Designing a minibinder against a DUF7668 domain-containing protein

The target was a DUF7668 domain-containing protein from Gammaproteobacteria.

Target sequence: MDSDLVKVIQTLKKIVELLVQKKYRELEQLSGGFRLTAAEMDQAISDYDEVLVLPPDSDYKNVDAIEVTGSQPRSWSIRYDLWTEEEGRSDLSLEATFIENDQEIMGVEIDNIHVL

Starting binder sequence: SREIRQYNYMAKQMAYNSNLKGLRFLFEFFLAYVKENEEKMSEEDKKYAEYVINIFKSEIEKLEEEEAQ

The predicted pose of the binder on its target:
Amino acid sequence: MDSDLVKVIQTLKKIVELLVQKKYRELEQLSGGFRLTAAEMDQAISDYDEVLVLPPDSDYKNVDAIEVTGSQPRSWSIRYDLWTEEEGRSDLSLEATFIENDQEIMGVEIDNIHVL
Amino acid sequence: SREIRQYNYMAKQMAYNSNLKGLRFLFEFFLAYVKENEEKMSEEDKKYAEYVINIFKSEIEKLEEEEAQ
């Protein structure tokens, strides 16, 4: 597995765990408040009206991640379908930007949480 | 598609930098891209393209409002 993909998955896993735990303020702080605020994340998930759960760990390899051309630092556009108690893999998708850094997980911006 | 995701990223960056001129130009290129490619786009890509169009519109409206103040 590509080392970049490993770090993408590690970063995604942390974000999903925080969303499942409803730690939206921690996510907002982690992302520096770019794009979605804690209140907006809470609202988007509440509007879907299902209970987020952790996916099977193997599902994280299904992340739709592309490296953005010309980004500096190097960045990836991320799309990942969240899981709910009611339906398993759902239509509710997380869109984020992961930004290369020297830390254990990448920098994160939460672009949207929505049904496409 | 990778291309639609690239446009979304660039729109975000221009919006963050309050680059209204750049955002308007990029939107015109994106609309041309969609028109040129719509017959071969998957249904998922069409839905995502519409989402990105709405992002452009929303961010442009937001910046135009800010300039009017």

All structures and outcomes here were computed, so each verdict reflects a predicted interface and not a measured affinity.

1. The swap I55->L was expected to hurt badly. In helix 3 of the starting binder, I55 only grazed the target's R35, yet the mutant could not be placed on the target with confidence. So faint a contact does not explain the loss, although moving the branch point of a side chain can disturb a binder's own packing.

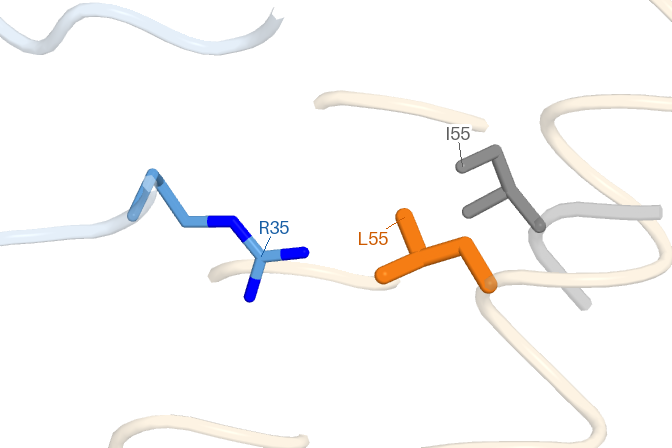
The binder's I55->L swap near the target's R35, with the old side chain in gray, the new one in orange and target residues in blue. In every panel, a dashed line is a polar contact in that particular model; only those that persist from model to model count as bonds in the text.

2. Q6->N was also expected to hurt greatly. The binder's Q6, in helix 1, had rested against the target's loop residue T69 and hydrogen-bonded to its backbone. Asparagine offers the same amide on a chain one carbon shorter, but it gave no reliable model of the complex. Side-chain length may therefore matter to how this helix sits beside the loop.

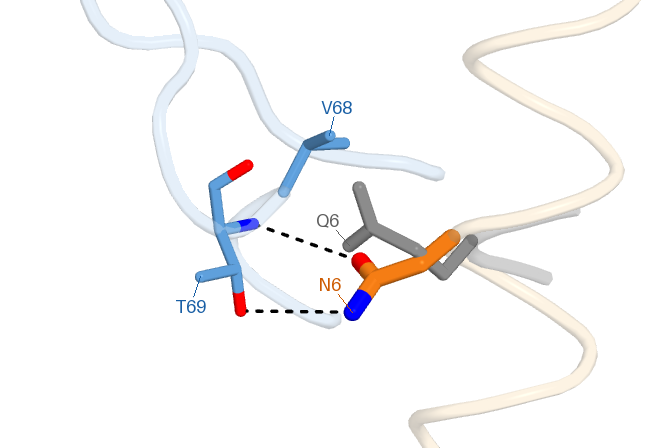
Q6->N in the binder, shown with the target's V68 and T69.

3. For R5->E, the expectation was severe harm. From helix 1, R5 had formed a salt bridge with the target's D64, hydrogen-bonded to the backbones of D64 and S77 and to the S77 side chain, and lain against I66 and S77. Glutamate might have suited the nearby target R79, but it cannot donate those hydrogen bonds and would repel D64. That probably explains why no dependable binding arrangement emerged.

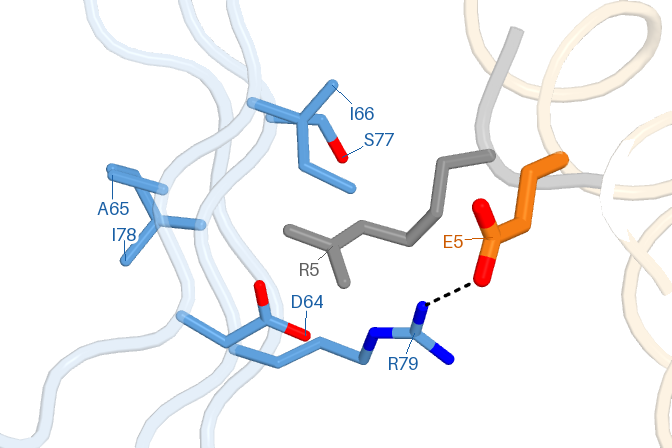
The binder's R5->E swap among target residues D64, A65, I66, S77, I78 and R79.

4. M10->Y was expected to help a great deal. The methionine in helix 1 had made no lasting contact with the target, whereas tyrosine leaned on the target's V68 and hydrogen-bonded to the backbones of T69 and S71. The binder's Q6 also gained a hydrogen bond to the T69 side chain, and its Y9 reached the target's S75. A ring with a polar tip seems well matched to a loop offering both a hydrophobic side chain and exposed backbone. This mutant became the best design so far.

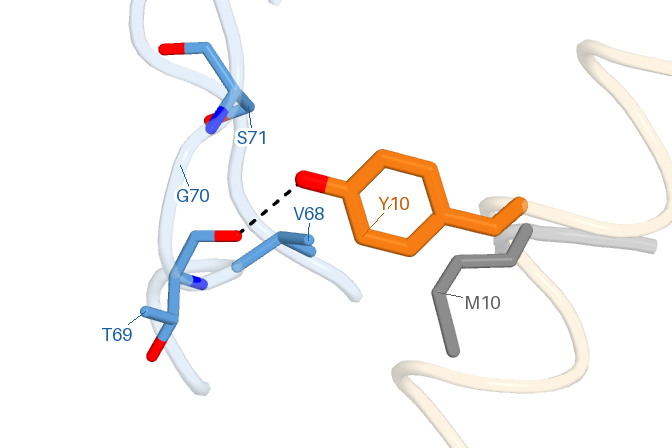
M10->Y in the binder, beside the target's V68, T69, G70 and S71.

5. Y48->R was expected to hurt heavily, and the Y10 design was kept. The binder's Y48, in helix 3, had hydrogen-bonded to the target's E95 while lying against E95 and L116. Arginine could in principle pair with E95, but the mutant's position on the target was left uncertain. The flat ring was probably important, and a positive charge may be unwelcome near the target's R79.

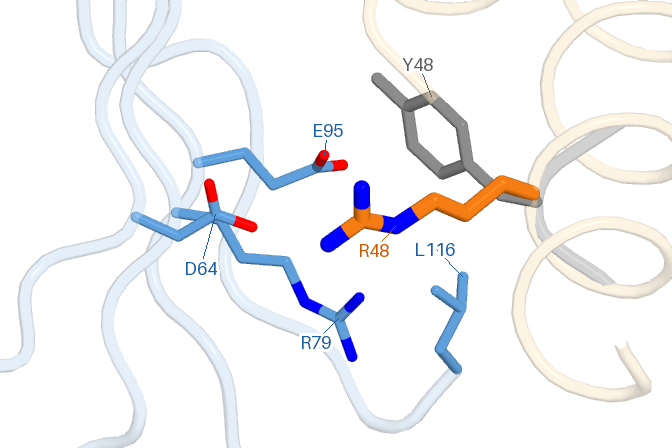
The binder's Y48->R mutant laid onto the earlier design's pose, with target residues D64, R79, E95 and L116.

6. The swap Q6->D was expected to hurt substantially. Aspartate kept the hydrogen bonds to the target's T69 and lay against that residue, but gave up glutamine's contact with V68. Farther away, the binder's K12 lost its salt bridge to the target's E109 and came near the like-charged R35, while the binder's Y51 left the target's L116. The shorter side chain may have held the loop only by shifting the rest of the binder.

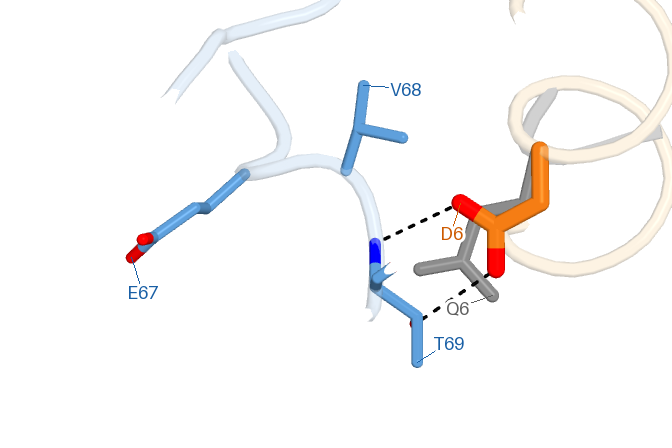
Q6->D in the binder, with the target's E67, V68 and T69.

7. E59->D was expected to help, and it was carried forward alongside Y10. At this helix 3 position, both acids formed a salt bridge with the target's R35. The only other difference was that the binder's Y51 lost contact with the target's L116, so the contacts do not account for the gain. One possibility is that the shorter, less flexible aspartate held the charge pair in a better geometry.

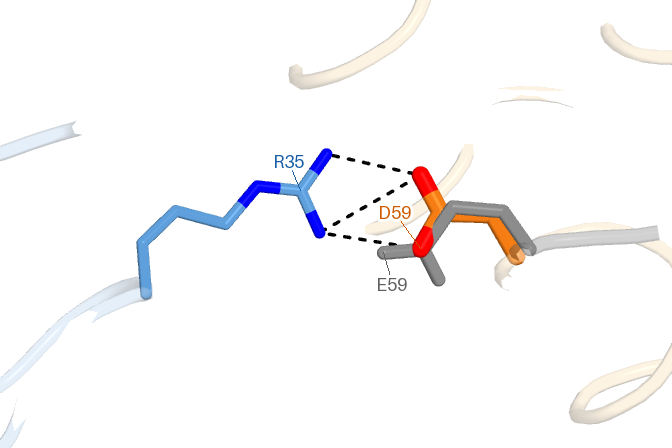
The binder's E59->D swap next to the target's R35.

8. R2->L was expected to hurt relative to the design carrying Y10 and D59. Near the start of helix 1, leucine rested on the target's I66 just as arginine had, while the binder's distant E44 lost its salt bridge with the target's R79. Hydrophobic contact alone was apparently not enough, and arginine's length or charge may suit the acidic surroundings of I66.

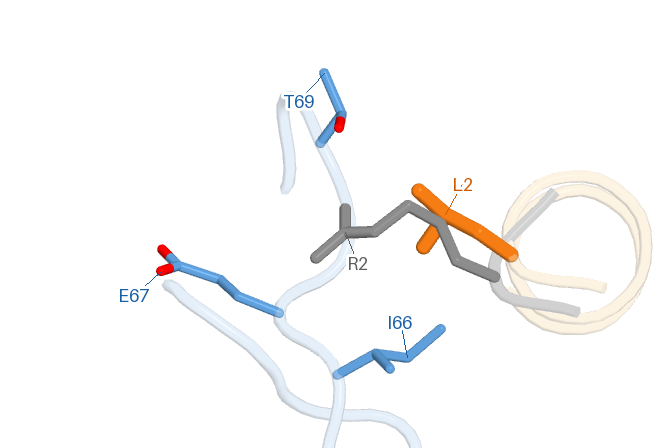
R2->L in the binder, near the target's I66, E67 and T69.

9. E44->Y was expected to make little difference, and it was not adopted. In helix 3, tyrosine replaced the salt bridge to the target's R79 with a hydrogen bond and settled against R79 and L116. Meanwhile, the binder's Y48 lost its hydrogen bond to the target's E95. The gains and losses may simply have cancelled.

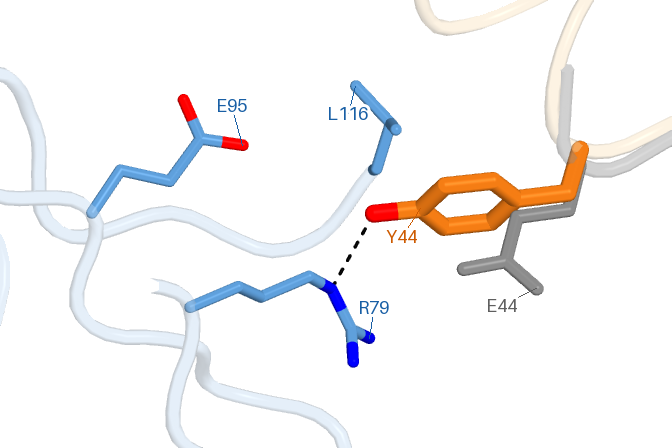
The binder's E44->Y swap, with target residues R79, E95 and L116.

10. With E44->Q, the expected effect was again about neutral, so glutamate stayed. Glutamine removed the charge and only brushed the target's R79 and L116. Because no new bond made up for the loss, this mutant suggested that the salt bridge at binder position 44 contributed little. Exposed charge pairs are often weak because water competes for both partners.

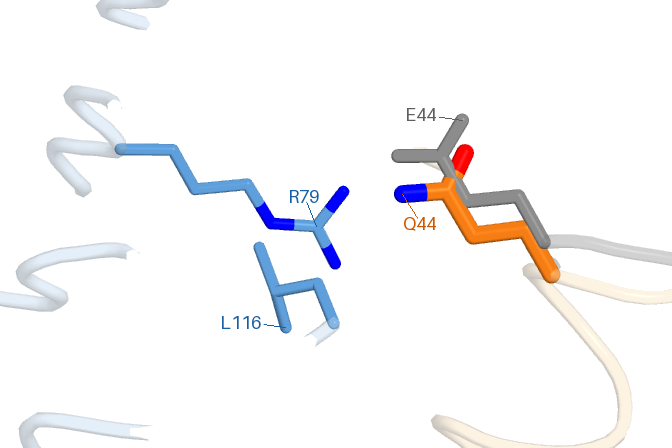
E44->Q in the binder, beside the target's R79 and L116.

11. Y51->I was expected to hurt. The binder's Y51, in helix 3, had hydrogen-bonded to the target's N112 and lain across N112 and H114. Isoleucine kept only the H114 contact, and the binder's Y48 came away from the target's L116. This polar stretch of strand appears to prefer a long aromatic side chain with a hydroxyl to a compact hydrocarbon.

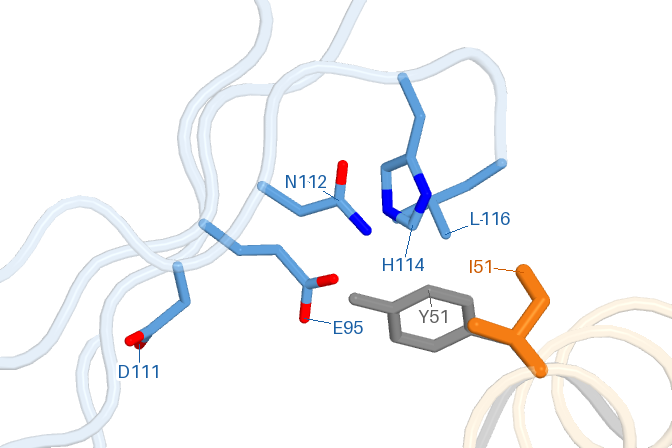
The binder's Y51->I swap, with the target's E95, D111, N112, H114 and L116.

12. K12->Y was expected to hurt by a wide margin. From helix 1, lysine had run alongside the target's F34 and R35, hydrogen-bonded to T97 and formed salt bridges with E109 and D111. Tyrosine touched F34, R35 and E109 but made none of those polar bonds, and the binder's Y10 lost its hold on the backbone of the target's S71. New contacts from the binder's N8 to R35 and from its A15 to F34 did not compensate. Leaving the acidic patch without a positive partner was the likely cost.

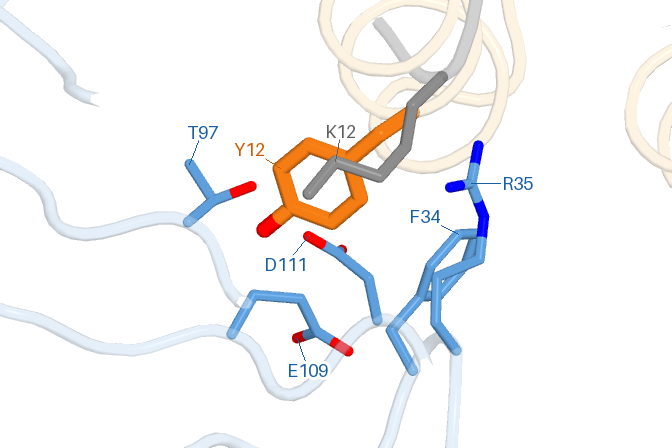
K12->Y in the binder, among target residues F34, R35, T97, E109 and D111.

13. The swap Y16->K was expected to help. Tyrosine, farther along helix 1, had simply rested on the target's F34. Lysine kept that contact and added a salt bridge to the target's E109, while the binder's A15 also met F34. Its hydrocarbon stem and charged tip plausibly suited a spot where an aromatic ring neighbours an acid. K16 joined Y10 and D59 in the best design so far.

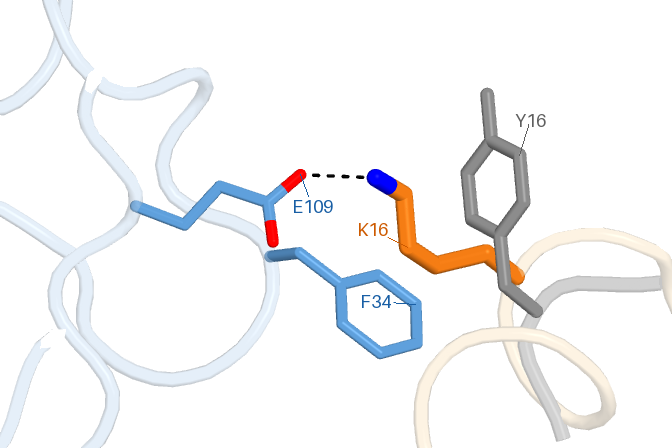
The binder's Y16->K swap, with the target's F34 and E109.

14. K12->L was expected to hurt severely. Leucine preserved the contacts with the target's F34 and R35 but lost the bonds to T97, E109 and D111, and the binder's Y51 gained only some contact with the target's N112. Even with K16 now beside E109, the charged tip of the binder's K12 seemed to be needed.

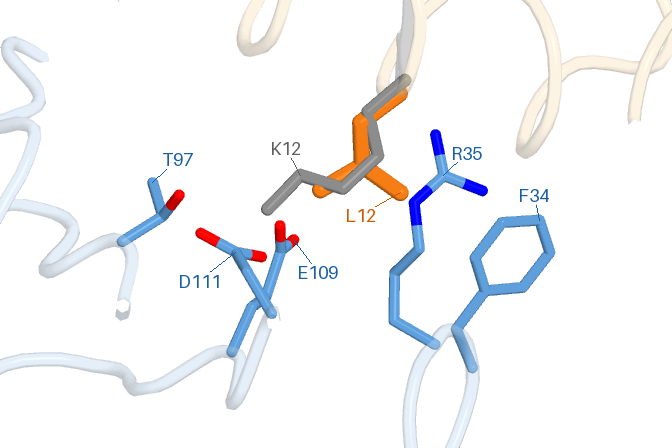
K12->L in the binder, shown with the target's F34, R35, T97, E109 and D111.

15. Considerable harm was expected from I55->F. The larger side chain pressed against the target's R35, which isoleucine had only skimmed. The binder's N8 gained a hydrogen bond to R35 and its K47 reached the target's L116, but its A15 left F34 and its Y51 lost the hydrogen bond to N112. Taken with the leucine mutant, this suggested that isoleucine's particular shape helps to seat the helices.

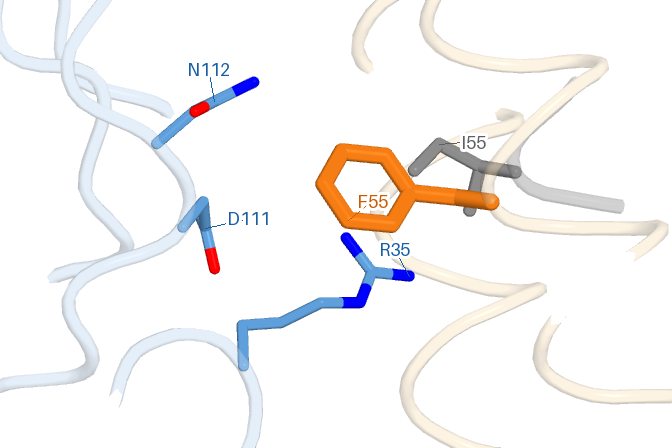
The binder's I55->F swap, with target residues R35, D111 and N112.

16. Q6->P was expected to hurt. Proline touched the target's I66 but gave up V68 and the hydrogen bonds to T69. The binder's R2 and Y10 lost their bonds to the backbones of the target's E67 and S71, respectively, and its R5 eased off S77, although its Y51 gained contact with N112. Proline lacks glutamine's reach and may also distort helix 1. The contacts do not explain why it cost less than aspartate, which had kept the T69 bonds in an earlier design.

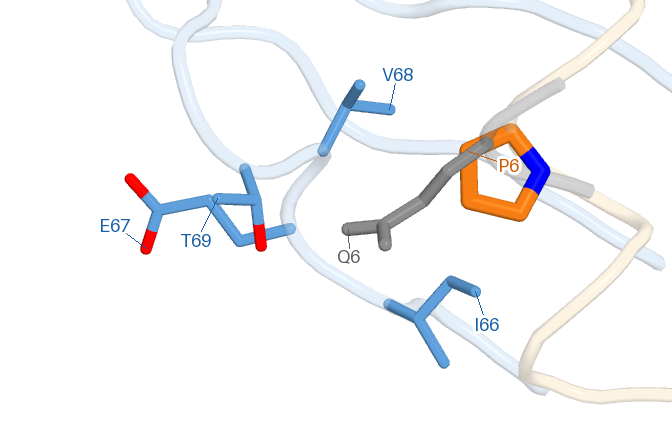
Q6->P in the binder, beside the target's I66, E67, V68 and T69.

17. K12->H was expected to hurt, though less sharply than tyrosine or leucine had. Histidine hydrogen-bonded to the target's R35 and E109 and lay against R35, but lost the salt bridges and the contacts with T97 and F34. The binder's A15 also left F34. A polar, mostly uncharged ring could apparently do only part of lysine's job.

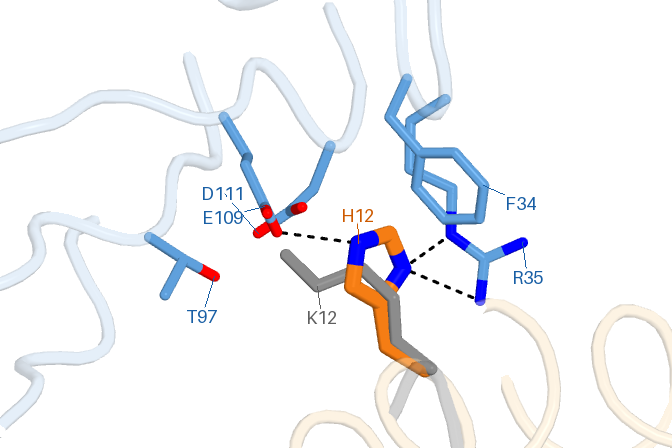
The binder's K12->H swap, among the target's F34, R35, T97, E109 and D111.

18. K47->V was expected to hurt. The lysine in helix 3 had made only glancing contact with the target's L116, and valine made no persistent contact at all. That small change hardly explains the outcome, although valine's poor fit to helices may have contributed.

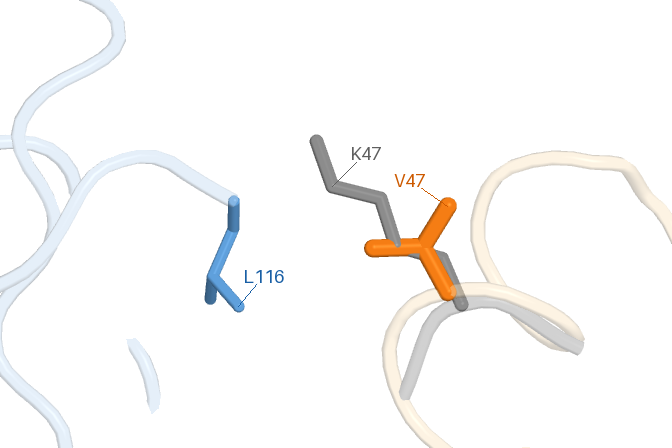
K47->V in the binder, near the target's L116.

The best design overall carried M10->Y + E59->D + Y16->K. Its interface was modelled with confidence, and its predicted binding was far better than that of the starting binder.

Final binder sequence: SREIRQYNYYAKQMAKNSNLKGLRFLFEFFLAYVKENEEKMSEEDKKYAEYVINIFKSDIEKLEEEEAQ

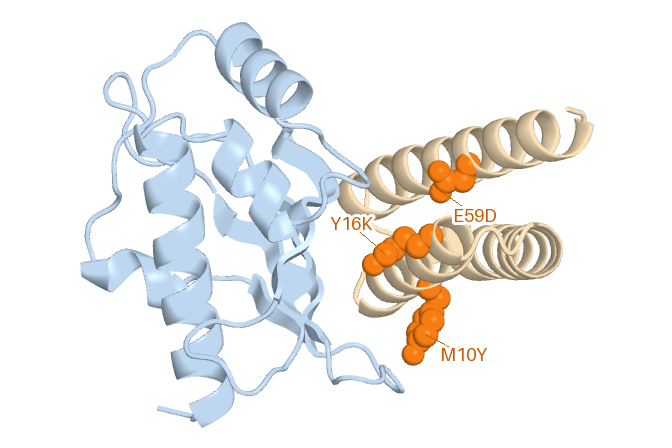
The whole final complex, with the target in pale blue, the binder in pale orange and the side chains that differ from the start as orange spheres.

Along binder helix 1, the predictions favored arginine at position 2 beside the target's I66 and at position 5 against D64 and S77. They favored glutamine at 6 and tyrosine at 10 to hold the target's loop from V68 to S71, and lysines at 12 and 16 to cover F34 and meet the acidic patch of E109 and D111. The binder's Y9 also lay in this interface but was never varied.

Along binder helix 3, the predictions favored tyrosine at 48 for the target's E95 and L116, tyrosine at 51 for N112 and H114, and aspartate at 59 for R35. Position 44 tolerated both swaps tried, whereas I55 and K47 were better left alone despite their faint contacts. The changes to avoid were reversing the charge at 5, shortening the side chain at 6, removing the charge at 12, giving up the rings at 48 and 51, and reshaping 55. In these models, the target mostly preferred side chains that combined close packing with a well-placed polar tip.